Side-chain replacements in a nanobody against a TfoX N-terminal domain protein

The starting design was a 122-residue nanobody modelled against a TfoX N-terminal domain-containing protein from Actinomycetes. All structures and binding effects described here were computed, and none was measured.

Target sequence: MTARVAPDPAQAELLDRLRSALEDRHPREVRMFGGISFMIDGRMIAAARRHGELLLRIDPANSERLLGEPFAQPARMGPSRTMERSWIAVNPEGLTGQRLIEWLAQALSFHAAQASLREQHSPVEQ

Starting nanobody: QVQLQESGGGLVQPGGSLRLSCSASGSSISDADLGWYRQALGKQRELVANIDVDGGLFYIDSVKGRFTISRDNAKNMVYLQMNSLKPEDTAVYFCNAKIAPGGDPNNVRAYWGQGTQVTVSS

Computed backbone of the complex, before any changes:
Amino acid sequence: MTARVAPDPAQAELLDRLRSALEDRHPREVRMFGGISFMIDGRMIAAARRHGELLLRIDPANSERLLGEPFAQPARMGPSRTMERSWIAVNPEGLTGQRLIEWLAQALSFHAAQASLREQHSPVEQ
Amino acid sequence: QVQLQESGGGLVQPGGSLRLSCSASGSSISDADLGWYRQALGKQRELVANIDVDGGLFYIDSVKGRFTISRDNAKNMVYLQMNSLKPEDTAVYFCNAKIAPGGDPNNVRAYWGQGTQVTVSS
């Protein structure tokens, strides 16, 4: 599945940073809902949105704490709805230096926890 | 559950124009990524144009400047205006909507119309 994307400069910069940060995870990149989504094990971990906004999936148990961070807000999908509680958007101002890696660590930690739960509930070979 | 129905295809001479329409029913398209795809005989279906939830536009190089995608959320419609048509534009054109129920991008549903034939021939 491929889509051609011509991202703005801020989106392109974030995209390059995400590629570098996630390289060892071999993510699949998918264009959807205005962003370039990074898929690991068939699930979206993070996306580079227009204007350099980072979208990422976090453990909803940490949502209130993480939304207290500067430049973080509940994520929106299009003009008419807020995304489910697992999703946080972070403005480019909140992604300088090591801040991007710190945010990605939240998403990757949640992803790993979800993968463990799927292994527990996977069909067992008999 | 979204149903998509294309119309507006037909036979046209090179240099001509067509306007494709796609009517959605069953659910609002306001939060959907919308696109037009085409499939020429013996080829794989390819993206032609996309308009995302925020109105962001994408076109493949071969149609840029000639084709215009648009959406009318209030009428639940998506359109493709095709100008300066060429024989290589001949294909079945499909309307596509991608929707994430509950705002969950890990649960994307794709909906397709049945297609409308566009034939550009002298």

Numbering runs sequentially along each chain, without an antibody scheme. All three binder CDRs reached the target. Binder Asp31 formed a salt bridge with target Arg81, as binder Asp52 and Asp54 did with target Arg50. Binder Asp33, Val53, Ala100 and Val108 gathered around target Phe33, while Pro105 in CDR3 rested on a hydrophobic patch of target Met44, Met77, Met83 and Trp87. Each candidate was built on the baseline, meaning the best design so far.

The first candidate was D33L/D52V/D54S. Asp33 in CDR1 had hydrogen-bonded to the backbone of target Phe33, and both CDR2 aspartates had paired with target Arg50. This variant was predicted to bind far less tightly than the baseline and was dropped. It could not be placed reliably on the target, possibly because none of the new side chains could supply the lost negative charge.

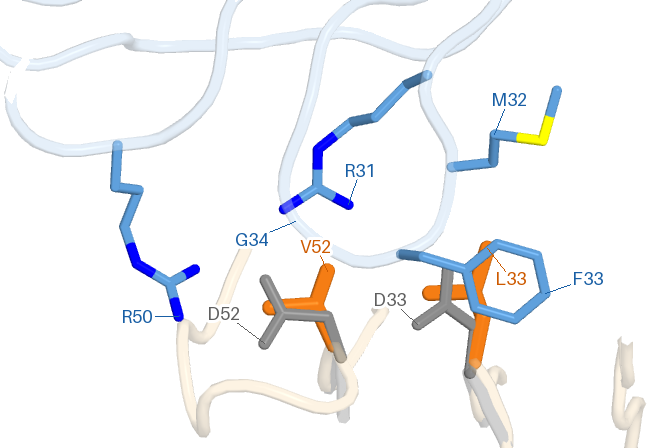
D33L and D52V laid onto the earlier pose near target Phe33, Gly34 and Arg50, with old side chains gray, new ones orange and target residues blue. Here and below, any dashes link polar atoms that lie close in one sampled model; a bond that most other predictions lack is treated as absent in the text.

I29L/L57P/F58E changed one CDR1 and two CDR2 residues that had no consistent contact with the target. Against the baseline, it was predicted to leave binding about unchanged, and it was not kept. Glu58 reached target Ala3, Arg4 and Val5, a contact that apparently added little.

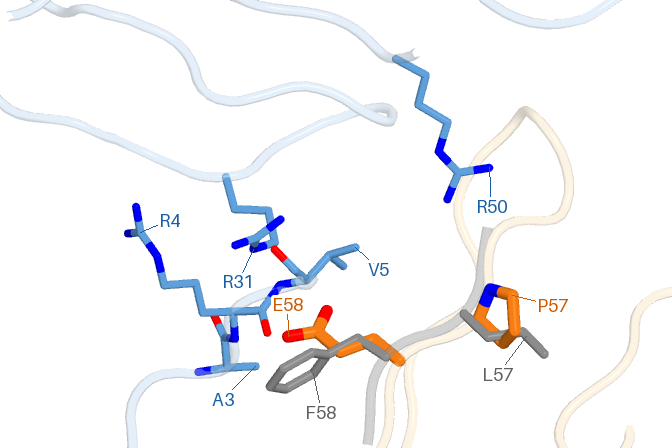
F58E and L57P with target Ala3, Arg4, Val5, Arg31 and Arg50.

P105K/N106D/V108L altered CDR3, where Pro105 had covered the hydrophobic patch, Asn106 had hydrogen-bonded to the backbone of target Met44, and Val108 had touched target Phe33. By computation, this variant probably bound far less strongly, and it was discarded. No dependable pose emerged. Burying a charged lysine among methionines was a plausible cause, though that replacement was not tested alone.

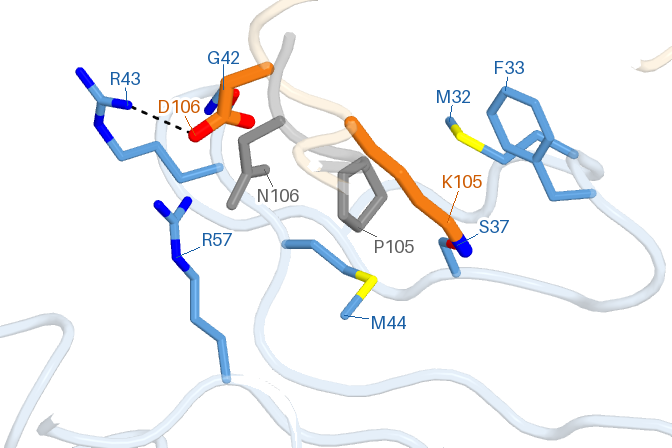
P105K and N106D with target Phe33, Arg43, Met44 and Arg57.

D54K/F58K put two lysines into CDR2, where Asp54 had paired with target Arg50 and Phe58 had lacked a regular partner. Under these replacements, the modelled interface became weaker, so the baseline stood. Lys54 lay near target Arg49 and Lys58 near target Arg31, suggesting that repulsion compounded the loss of a salt bridge.

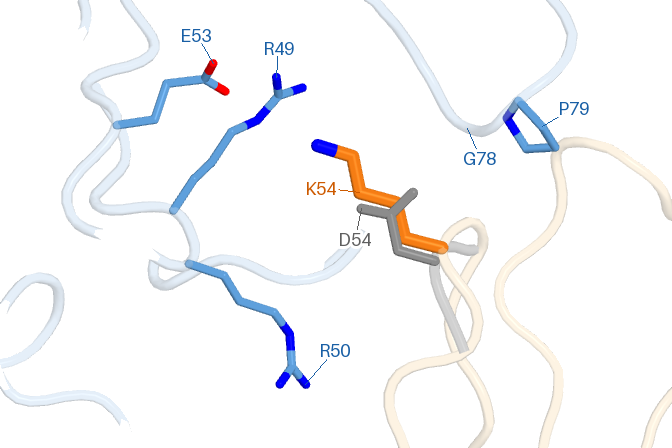
D54K with target Arg49, Arg50, Gly78 and Pro79.

F58E/P105L/N106D replaced the unengaged Phe58, Pro105 on the hydrophobic patch, and Asn106 beside target Arg43 and Met44. With these in place, the baseline was predicted to be outperformed, and all three were carried forward. Leu105 held the patch and also reached target Phe33. Asp106 kept the backbone hydrogen bond and added a salt bridge to target Arg57, while Glu58 touched target Arg4. Since F58E had appeared in a neutral candidate, the CDR3 pair seemed the likelier source of the gain.

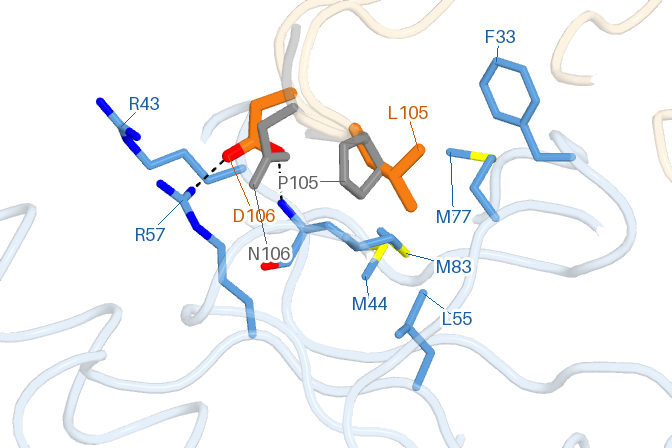
P105L and N106D with target Phe33, Met44, Arg57, Met77 and Met83.

D106G removed the side chain that touched target Arg43, bonded to the Met44 backbone and paired with Arg57. This variant was computed to bind less tightly than the baseline, so Asp106 stayed. Glycine made no lasting contact, and binder Tyr59 and Asp61 lost their hold on the target's N-terminus. The aspartate probably anchored CDR3, and glycine may also have loosened the loop.

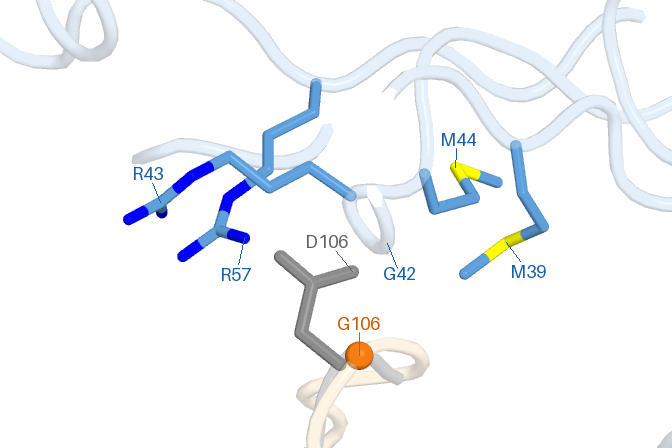
D106G with target Arg43, Met44 and Arg57.

D54W exchanged a CDR2 partner of target Arg50 for a large aromatic residue. Against the baseline, it was predicted to make a better binder, and it was adopted. Trp54 lay against target Arg50, Arg76, Gly78 and Pro79. An indole offers a broad face to arginine, proline and exposed backbone, and that packing apparently outweighed the lost salt bridge.

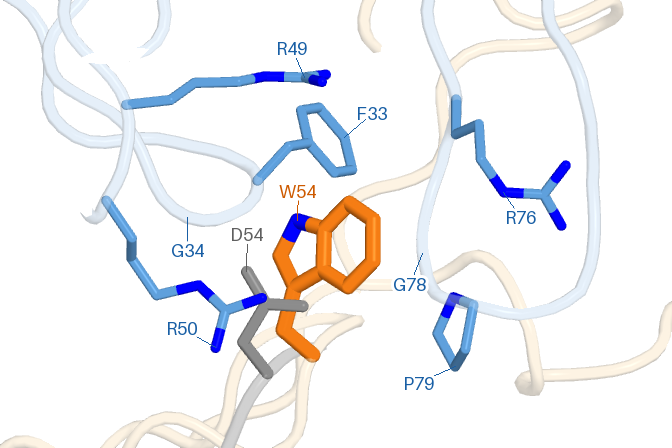
D54W with target Arg50, Arg76, Gly78 and Pro79.

G102D/L105P/D106N changed Gly102, which grazed target Arg81, and restored the starting residues in place of Leu105 on the patch and Asp106 at target Arg57. The calculation indicated that this variant probably bound less strongly, and it was set aside. Asp102 only brushed the target, Pro105 fell short of target Phe33, and both position 106 and binder Asp104 lost salt bridges to target Arg57. This supported the value of the leucine and aspartate pair, although G102D could have contributed.

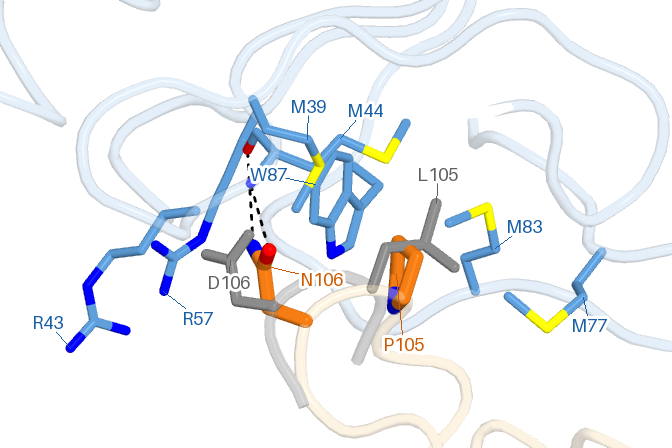
L105P and D106N with target Met44, Arg57, Met77 and Trp87.

In D33E/I99V/G103E, Asp33 had bonded to the backbone of target Phe33, Ile99 had skimmed that residue, and Gly103 had lightly touched target Met77, Arg81, Met83 and Trp87. Under these replacements, the predicted interface weakened, and none was retained. Glu33 bonded to the backbones of target Phe33 and Gly34, and Val99 remained peripheral. Glu103 paired with target Arg81 but approached the like charge of target Glu84. The longer acids may have displaced their neighbours, since binder Val53 lost target Phe33 and binder Asp104 lost its bridge to target Arg57.

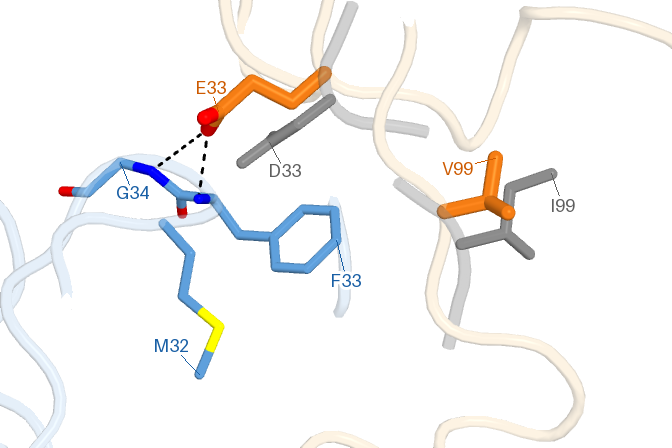
D33E and I99V with target Met32, Phe33 and Gly34.

G102Q added a side chain where the CDR3 glycine had only grazed target Arg81. With it in place, the baseline was expected to be roughly matched in binding, and glycine was retained. Gln102 made just glancing contact with target Arg81 and Glu84, consistent with a position at the rim of the interface.

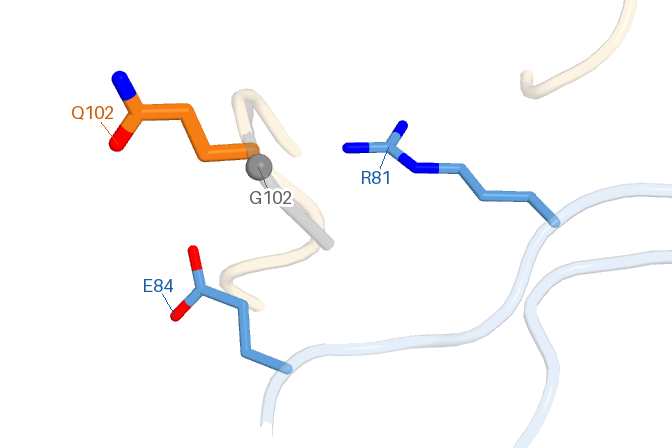
G102Q with target Arg81 and Glu84.

V53P/L57T/K98R spanned CDR2 and CDR3. Val53 had sat against target Phe33, Met77 and Gly78, while Leu57 and Lys98 had scarcely reached target Arg50 and Phe33, respectively. This variant was predicted to bind more tightly and became the baseline. Pro53 stayed on target Phe33 and Met77, Thr57 remained marginal, and Arg98 bonded to the backbone of target Arg31 and touched Met32. A stiffer CDR2 and arginine's longer reach could each have helped.

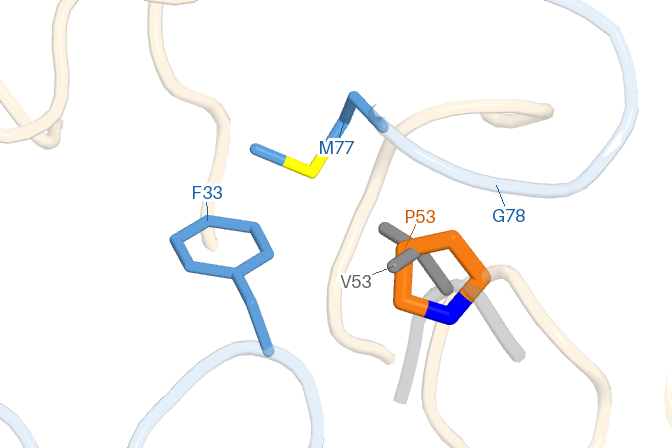
V53P with target Phe33, Met77 and Gly78.

P53V/W54D/D106L replaced Pro53 on target Phe33 and Met77, Trp54 on target Arg49 and the Arg76 to Pro79 loop, and Asp106 at target Arg43, Met44 and Arg57. Against the baseline, it was predicted to give a far poorer binder and was rejected. Val53 touched target Phe33 and Gly78, but Asp54 hardly engaged, and Leu106 kept only its contact with target Arg43. Losing aromatic packing and a polar anchor together probably accounted for the large drop.

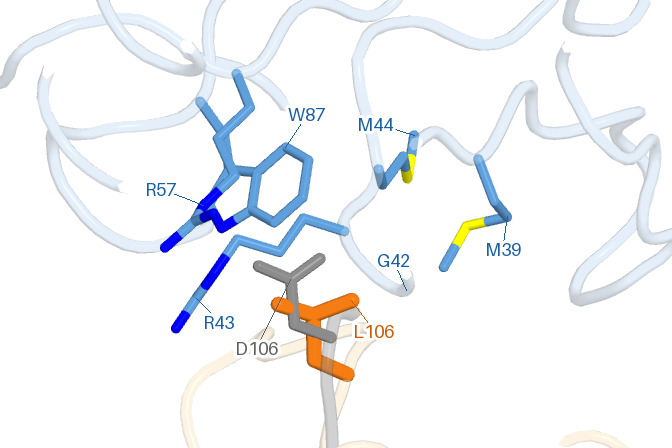
D106L with target Arg43, Met44, Arg57 and Trp87.

In G56D/D104N/L105H, Gly56 had brushed target Arg50, Asp104 had paired with target Arg57, and Leu105 had filled the hydrophobic patch. As modelled, this variant probably bound less strongly, and the baseline held. Asp56 gained a salt bridge to target Arg50 while binder Asp52 lost its own, apparently a mere exchange. Asn104 gave up its charge pairing, and the more polar His105 shifted from target Met83 and Trp87 toward Met32 and Leu55. Either loss could have mattered.

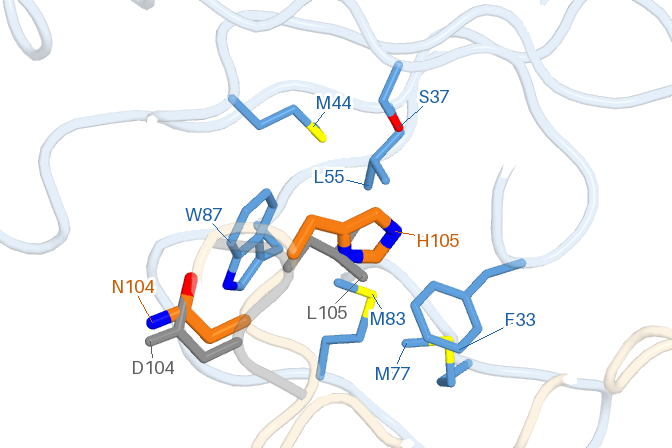
L105H and D104N with target Phe33, Met44, Leu55, Met83 and Trp87.

P53V/W54D/R98K restored three starting residues. Pro53 and Trp54 had together covered target Phe33, Arg49 and the loop around Met77, and Arg98 had bonded to the backbone of target Arg31. Under these replacements, the computed interface became much weaker, and they were dropped. Val53 touched only target Gly78, while Asp54 and Lys98 were nearly out of contact. The two large losses sharing P53V/W54D pointed to the importance of this CDR2 pair.

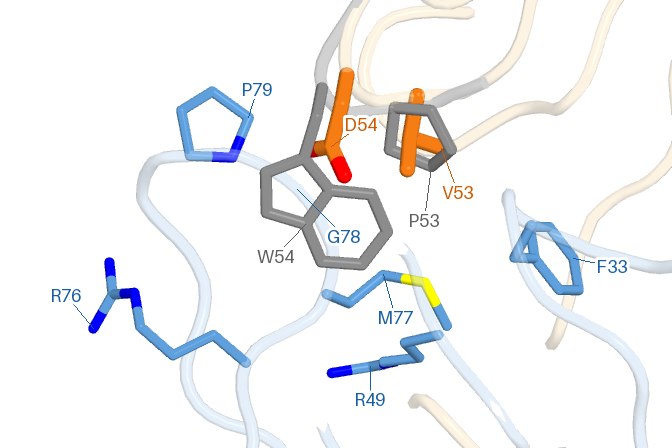
W54D and P53V with target Phe33, Arg49, Met77, Gly78 and Pro79.

G103D/L105Y changed Gly103, loosely adjacent to target Arg81, Met83 and Trp87, and Leu105 on target Phe33 and the patch. With both in place, the baseline was predicted to be surpassed as a binder, and the candidate succeeded it. Tyr105 met the same residues as leucine, with a ring suited to methionine and aromatic neighbours. Asp103 paired with target Arg81, bonded to the backbone of target Glu84, and used its own backbone to bond to target Trp87. These bonds may have offset the nearby charge of Glu84, but neither replacement was isolated.

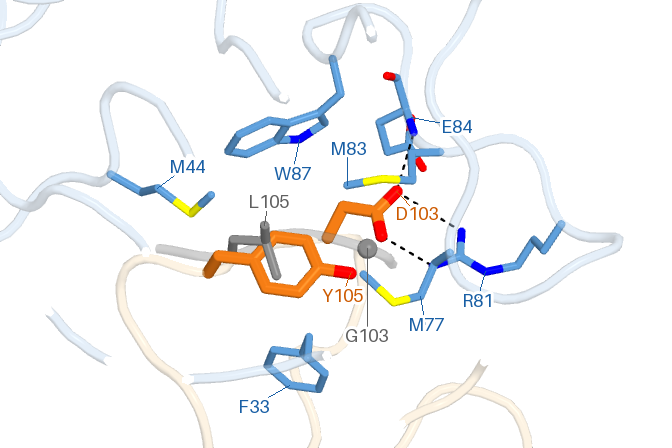
L105Y and G103D with target Phe33, Met44, Arg81, Glu84 and Trp87.

P53V/D103G removed the proline on target Phe33 and Met77 and the aspartate linked to target Arg81, Glu84 and Trp87. This variant was predicted to bind less tightly than the baseline and was not kept. Gly103 made only faint contacts. Val53 still packed against the target, but binder Trp54 lost target Arg49 and Met77. New contacts from binder Tyr105 to target Met32 and Arg49 apparently failed to compensate, suggesting that Pro53, Asp103 or both contributed.

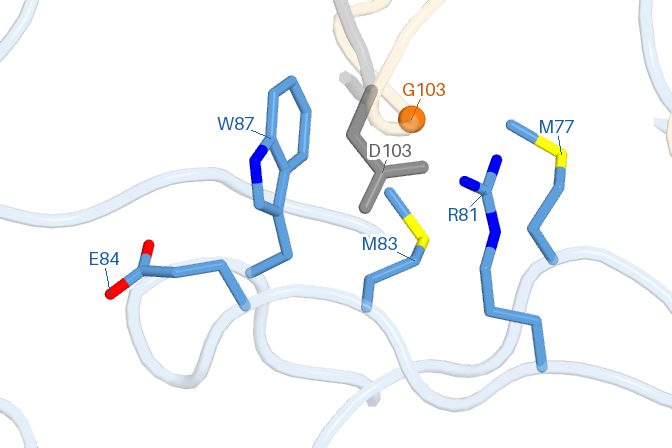
D103G with target Arg81, Met83, Glu84 and Trp87.

The best design overall carried V53P/D54W/L57T/F58E/K98R/G103D/P105Y/N106D. It was predicted to bind far better than the start, with a confidently modelled interface.

Final nanobody: QVQLQESGGGLVQPGGSLRLSCSASGSSISDADLGWYRQALGKQRELVANIDPWGGTEYIDSVKGRFTISRDNAKNMVYLQMNSLKPEDTAVYFCNARIAPGDDYDNVRAYWGQGTQVTVSS

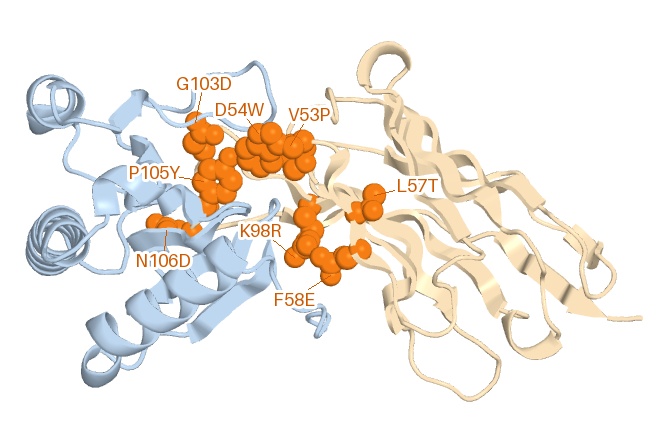
The whole final complex, with the target pale blue, the binder pale orange and side chains that differ from the start as orange spheres.

The predictions favored a binder with a hydrophobic centre bordered by acids facing the target's arginines. At binder position 105, they favored tyrosine or leucine against target Phe33, Met44, Met77, Met83 and Trp87. In CDR2, they favored tryptophan at 54 against the target loop around Gly78, probably helped by proline at 53. Binder Asp106 suited target Arg57 and the Met44 backbone. Trp54 and Asp106 had support from single replacements, whereas the other preferences, including binder Asp103 facing target Arg81 and binder Arg98 reaching the target backbone, rested on combined changes. Binder Asp31, Asp33, Asp52 and Val108 remained in the interface, while positions 29, 57, 58 and 102 tolerated some change without evident benefit.

The predictions disfavored removing the aspartate at 106 or giving up the packing at 53 and 54. With less certainty about individual causes, they also disfavored lysines near the target's arginines, lysine or histidine on its hydrophobic patch, and stripping the acids from binder positions 33, 52 and 54 together.